The target is Copper resistance protein C from Methylococcales.

Target sequence: MATKRLLLFWLATLLPLWAQAHAILVEANPAPKSVIKVSEAPREIWLRFDAGVGERYLALAVIDRSRKKRVDAKDADRDFTDPSIVRASFKEPLQPGKYMVRYRVQSADTHIITGRFQFTVVEDDQ

Starting binder, a minibinder: MSREEARRRLYEFLRRDPEKFERYREAYLEFVRQNGKEPPSEERVTLDVLLTMAIAADVPEEELEAEYRVVDEA

Modelled complex:
Amino acid sequence: MATKRLLLFWLATLLPLWAQAHAILVEANPAPKSVIKVSEAPREIWLRFDAGVGERYLALAVIDRSRKKRVDAKDADRDFTDPSIVRASFKEPLQPGKYMVRYRVQSADTHIITGRFQFTVVEDDQ
Amino acid sequence: MSREEARRRLYEFLRRDPEKFERYREAYLEFVRQNGKEPPSEERVTLDVLLTMAIAADVPEEELEAEYRVVDEA
């Protein structure tokens, strides 16, 4: 049996190397693609990465896509005790709607990690 | 939107708050130094900082997404 698949693996890693230099988002609340009842919606967002991030080089924004407005308080900061966690507060309780999260952080290997995801807030059942 | 226009809009954002640009740039380079790494080119640092400032500021999503696509593909 030839190991030609191992050669193709090596070729594949050459093309995307600089496009895939990243620490990975491993957990978030609100979570990517989640649907949250408005009564259970959190008053803050946090993102956890698989490595520590830079303390002073970070951005985290949450946009209410339904109302086309930013809803985070522009207070994104690294967690006090866990350097892999970034938090931001919401200015007001989240309303039902679709939300976009965008982030840019600097990982411990110094590469910039950027990404986006969505979550949805829905009315409670009556 | 062209690459030249996207860069012009990002540099216009720099002119709105040069002190914030310098704080982000200093933070970027300080973290690189603390981890014993070499920084990327001055141009790359500038673009990365401007993109981060765009997300950190109250920039409309449409402008932010267009700038993302242009710089992320560079």

All structures and outcomes here are computed predictions, and none has been confirmed by experiment.

The first candidate, Y24K, ranked far lower than the starting design, which served as the reference. In the binder's second helix, Y24 had rested against target Y57 and hydrogen bonded to the backbone of target L58. With lysine there, the complex could not be placed reliably, which suggests that this version of the binder depended on the tyrosine.

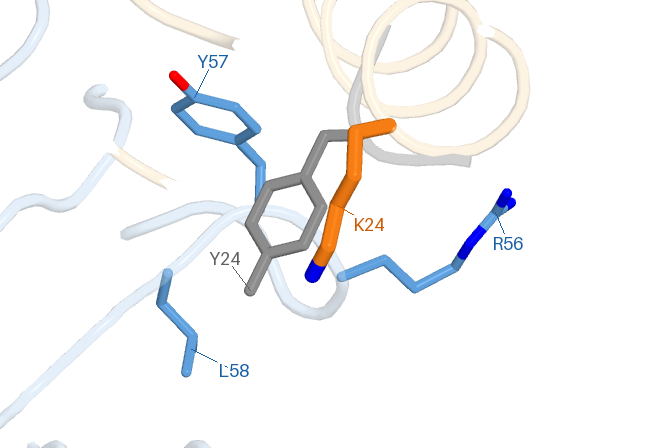
Y24K near target R56, Y57 and L58, with the old side chain in gray, the new one in orange and target residues in blue. Throughout, dashed lines are the polar contacts of just the one model drawn; the text counts only contacts that most of the models share.

V32Y/K37R/Y68N ranked lower. Binder position 32, in helix 2, still lay against target T110, but the arginine in the following loop only grazed D109 and T110. In helix 4, N68 gave up the tyrosine's packing on target R102 and T114 and its hydrogen bond to T114. With the swaps made together, none could be singled out.

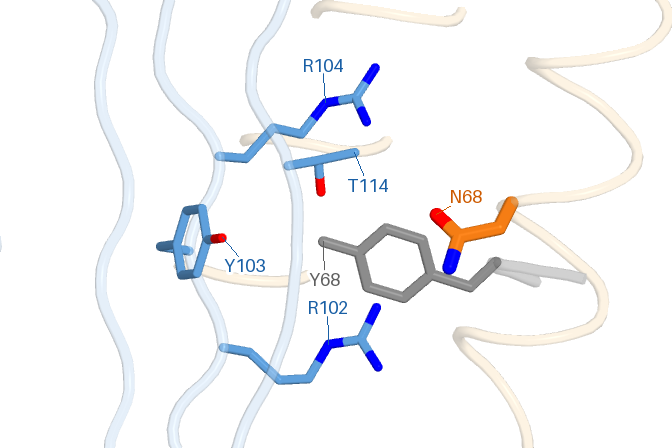
Y68N beside target R102, Y103, R104 and T114.

Y28L/F31H/Y68F was expected to be a much weaker binder, and it yielded no dependable structure. Binder Y28 had covered target Y57 and I112, while F31 had lain across V53, G54 and the stretch from Q106 to A108. Changing both helix 2 rings may have unsettled that patch, though Y68F could also have contributed.

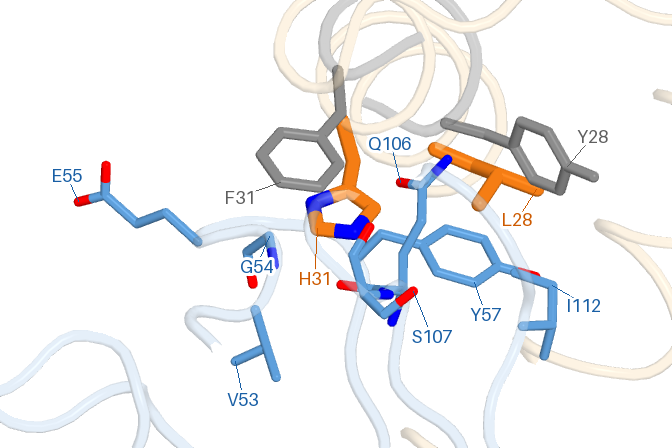
F31H and Y28L laid onto the earlier design's pose, among target V53, G54, E55, Y57, Q106, S107 and I112.

On its own, Y68F ranked lower. The ring still sat against target R102 and T114, but without a hydroxyl it could not hydrogen bond to T114. A purely nonpolar side chain seemed a poorer match for this polar stretch of the target's sheet.

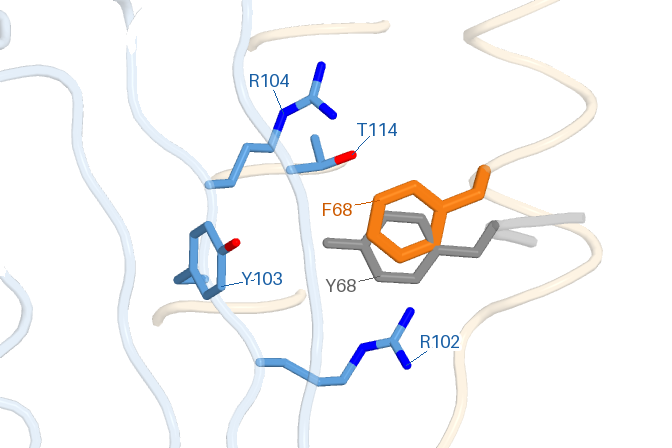
Y68F with target R102, Y103, R104 and T114.

E30D/F31A/E65D ranked higher and became the reference. In helix 2, D30 formed a salt bridge with target R56, where the longer glutamate had made no lasting contact. A31 surrendered the phenylalanine's broad packing, and D65 in helix 4 kept the salt bridges to target R102 and R116. Binder K37 also traded its packing on target T110 for a hydrogen bond to the D109 backbone. The new charge pair was a plausible source of the gain, but it was not tested alone.

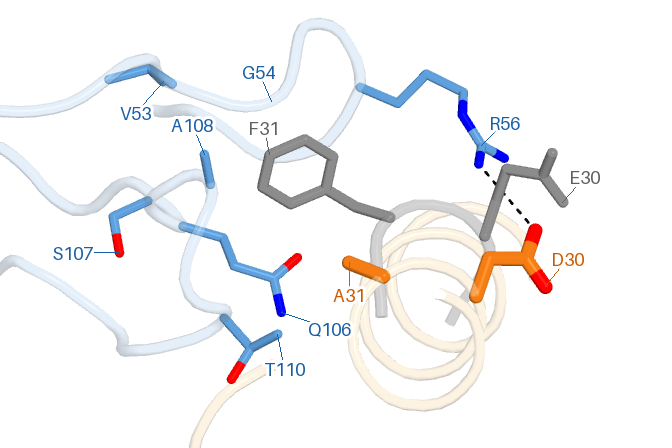
F31A and E30D with target V53, G54, R56, Q106, S107, A108 and T110.

Adding V32Y gave a binder expected to be stronger, and it was carried forward. Like valine, tyrosine leaned on target T110, but now binder A31 and K37 did too, and N35 settled against target D109. The larger ring appeared to seat the end of helix 2 more snugly. The same swap had been part of a losing set earlier, with different companions and with F31 still present.

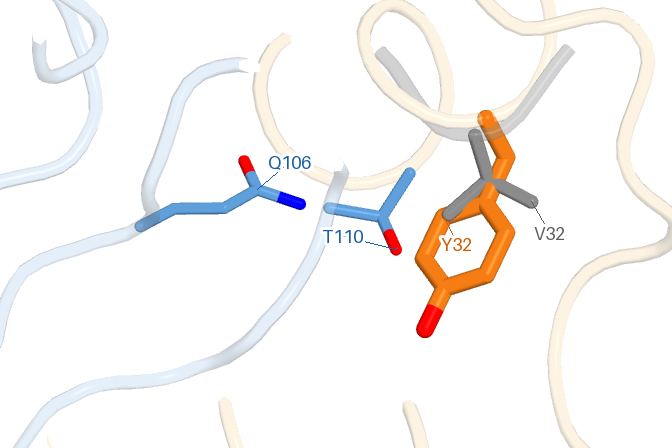
V32Y next to target Q106 and T110.

Y32E ranked far below this reference. Glutamate only brushed target Q106 and T110. Binder K37 lost its packing on T110, and the hydrogen bond from Y24 to target L58 disappeared. A flexible acid was probably a poor substitute for a broad ring, particularly near the target's own D109.

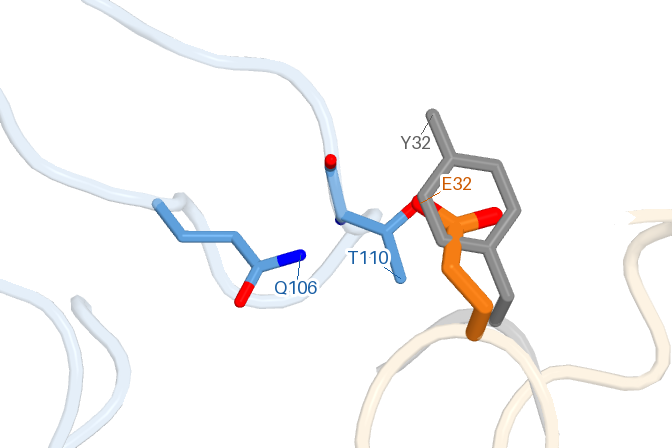
Y32E next to target Q106 and T110.

A27I/D30N/E61D was predicted to bind more weakly. In helix 2, I27 reached target Y57 as well as R56, but the neutral N30 lost the salt bridge to R56. In helix 4, E61 had paired with target R65 and R116 and touched M100, whereas the shorter D61 turned to R102 and I63. The lost charge pairs may have outweighed the new contacts.

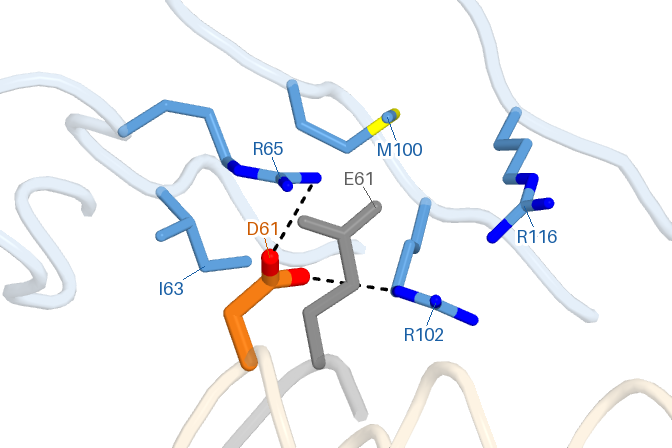
E61D among target I63, R65, M100, R102 and R116.

A large drop in rank followed A27D/L51Q/D58Q. Binder D27 gained a salt bridge to target R56, and Q51 in helix 3 added a hydrogen bond to target R104. In the loop after that helix, Q58 lost the aspartate's salt bridge to target K74 and lay against R70 instead. These contacts looked like a fair trade and did not explain the size of the drop.

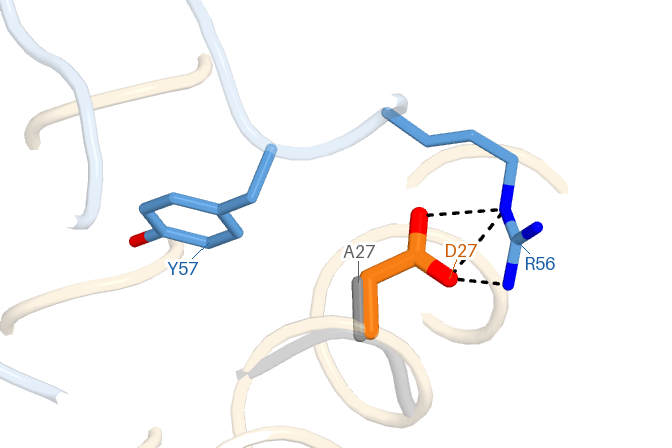
A27D beside target R56 and Y57.

A27R/Y68R/V71A also ranked lower. Binder R27 came close to target R56, and R68 approached target R116 while losing the tyrosine's hold on R102 and T114. V71A removed only a faint contact with target R104. Repulsion was a likely cause, since both new arginines faced positive charges.

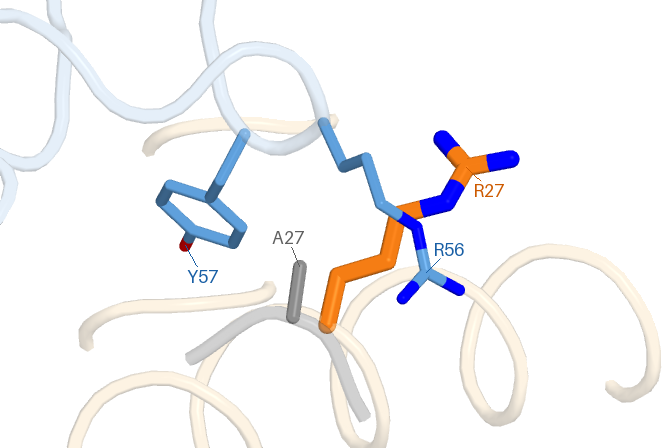
A27R beside target R56 and Y57.

The single swap V49D was expected to weaken binding greatly, and no trustworthy complex emerged. Binder V49, in helix 3, had only skimmed target Y57, so lost contact hardly accounted for this. A charge may have been costly to bury beside that ring, or aspartate may have disturbed the binder's own helix.

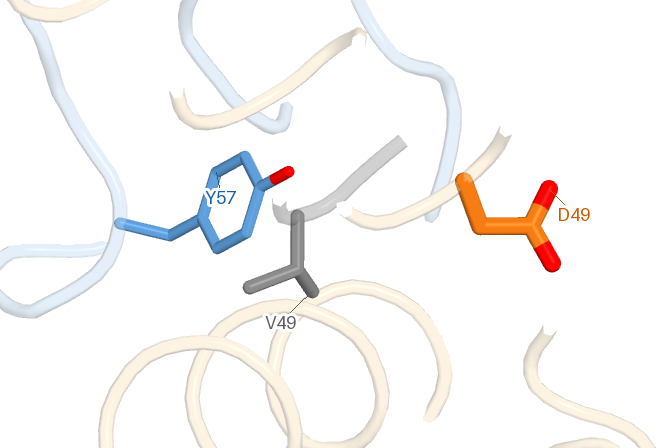
V49D laid onto the earlier design's pose, next to target Y57.

K37R/L51F/A57V came out below the reference. Binder R37 kept the hydrogen bonds to target D109 and T110 but not the packing on T110, and F51 rested on target R104 as leucine had. At the end of helix 3, V57 lost the backbone hydrogen bond to target R70. The extra bulk brought no evident new contact.

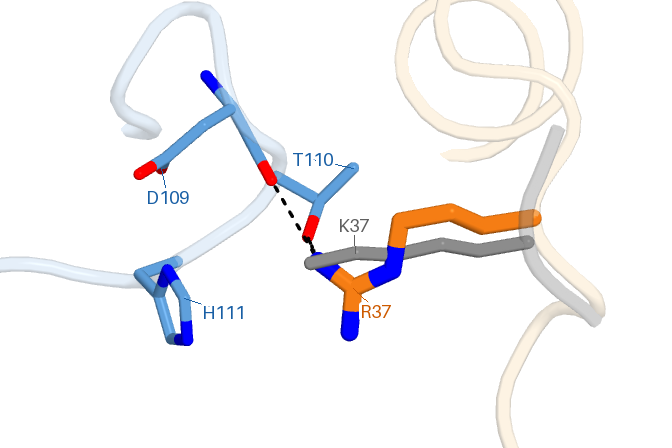
K37R with target D109, T110 and H111.

Y32V/L51G/E61D was predicted to be a weaker binder. With valine back at 32, binder A31 and N35 lost their packing on target T110 and D109, consistent with the tyrosine supporting its neighbors. G51 had no side chain to lay against target R104. Binder D61 moved toward target K68 and K69, without the glutamate's salt bridges to R65 and R116.

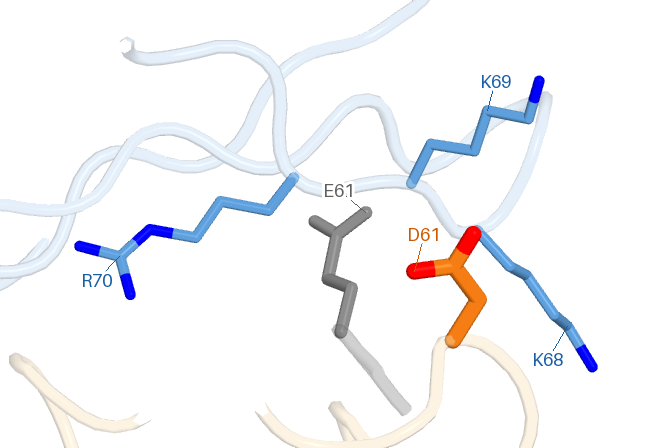
E61D with target K68, K69 and R70, the old binder laid onto the new pose.

Y68N alone ranked about level with the reference and was not kept. Asparagine made only glancing contact with target R102 and R104 and lost the hydrogen bond to T114, while binder V49 gained a backbone hydrogen bond to target Y57. So the T114 bond was dispensable in this background. Set beside Y68F, this hinted that polarity mattered more than the ring, although the two were tested on different references.

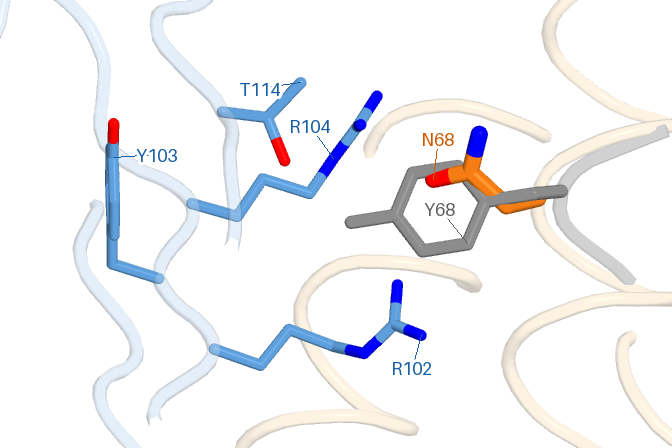
Y68N beside target R102, Y103, R104 and T114.

With Y32S, the rank fell sharply. Serine scarcely reached target T110, binder A31 and N35 lost their packing on the same loop, and Y28 lost its backbone hydrogen bond to target Q106. A hydroxyl was apparently no replacement for tyrosine's bulk and nonpolar surface.

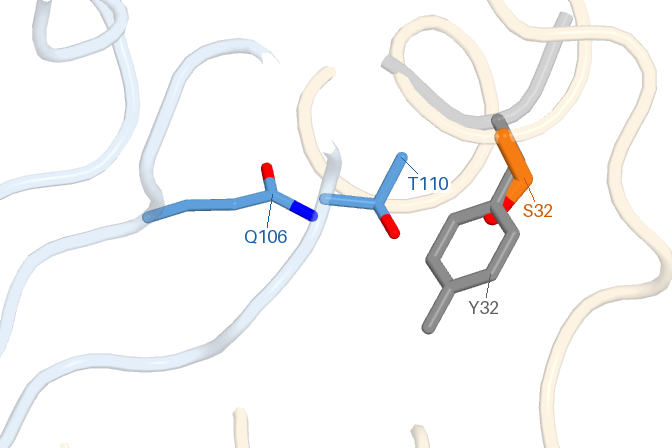
Y32S next to target Q106 and T110.

L14K/Y24K/D58G was expected to be a stronger binder and became the reference. Position 14, in helix 1, made no lasting target contact before or after. Binder K24 still lay along target Y57 but lost the hydrogen bond to L58, and V49 gained a backbone hydrogen bond to Y57. G58 gave up the salt bridge to target K74, though glycine may have let its loop relax. The contacts did not clearly explain the gain. Y24K had been very damaging in the starting design, so its effect evidently depended on the rest of the binder.

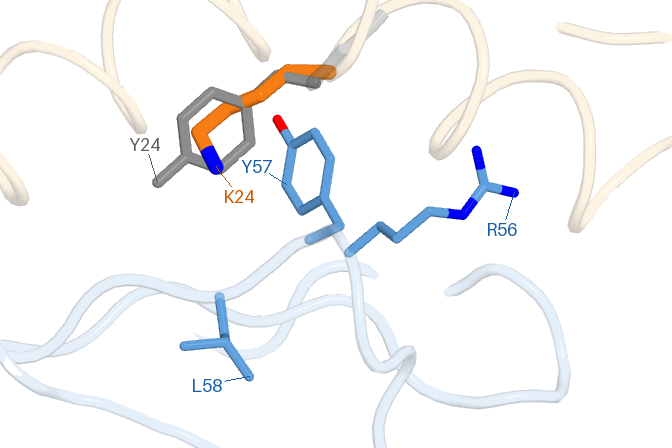
Y24K near target R56, Y57 and L58.

A27M/A31D/G58Q ranked far lower, with no credible docked structure. The binder's alanines had sat against target R56 and T110. Methionine might have crowded the first site, aspartate put a charge near target D109, and glutamine removed the loop glycine's flexibility. Without a structure, these remained guesses.

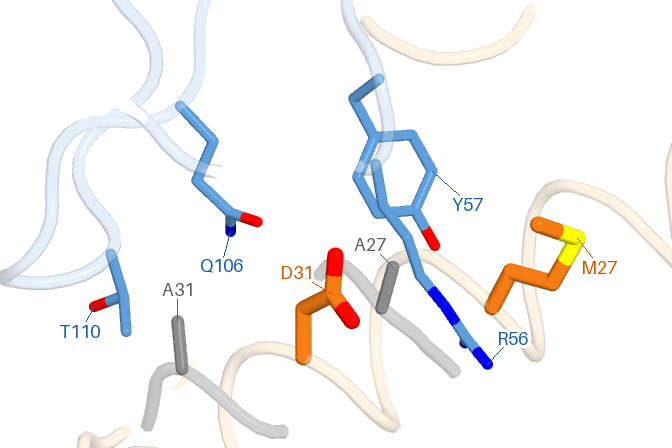
A31D and A27M with target R56, Y57, Q106 and T110.

D48S/E61D/Y68E was predicted to bind less strongly. In helix 3, S48 replaced a salt bridge to target R104 with a hydrogen bond, and D61 lost the salt bridge to target R65. Binder E68 paired with target R102 and R104 and kept a hydrogen bond to T114, but V59 and L64 lost their contacts with R102. The new charge pairs apparently did not repay the losses.

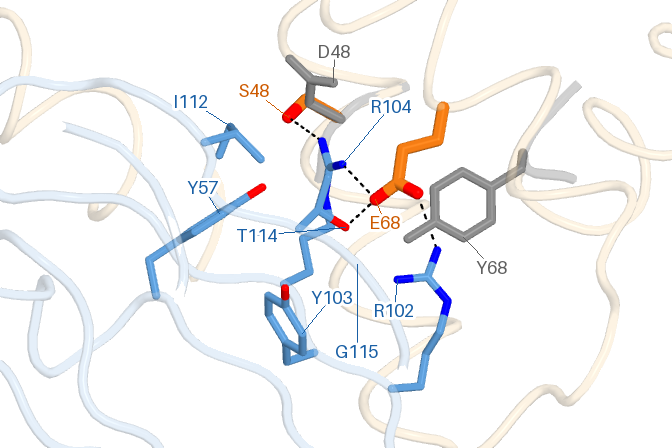
Y68E and D48S with target Y57, R102, Y103, R104, I112, T114 and G115.

The best design overall was therefore the L14K/Y24K/D58G candidate, which also carried E30D, F31A, V32Y and E65D. It ranked far higher than the start, and its interface was predicted with confidence.

Final binder: MSREEARRRLYEFKRRDPEKFERKREAYLDAYRQNGKEPPSEERVTLDVLLTMAIAAGVPEEELDAEYRVVDEA

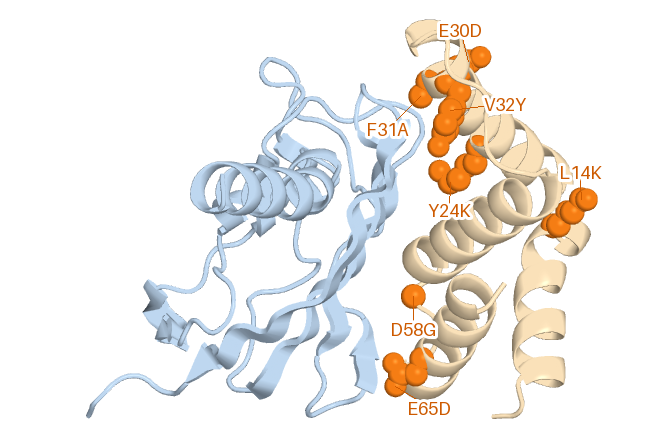
The final complex, with the target in pale blue, the binder in pale orange and side chains that differ from the start as orange spheres.

For this target, the predictions favored a large aromatic side chain at binder position 32, against target T110, with A31, N35 and K37 gathered around the same loop. This was the clearest preference, since tyrosine beat valine, serine and glutamate in single swaps. Target Y57 was another anchor, surrounded by binder K24, Y28, V49 and T52. Position 24 could hold lysine in the right background, while the only designs with aspartate at 49 or without Y28 fared very badly, the latter alongside other swaps.

The rest of the site was rich in arginine and was met by binder acids: D30 at target R56, D48 at R104, E61 at R65 and D65 at R116. Binder L51, I55 and L64 supplied nonpolar packing against target R102 and R104, and position 68 seemed to suit an uncharged residue with a polar group. Every candidate that enlarged A27 or shortened E61 ranked lower, though always with other swaps present. The predictions argued against small or acidic residues at 32, an acid at 49, and new arginines facing target R56 or R116. They also showed that an added salt bridge did not guarantee a higher rank.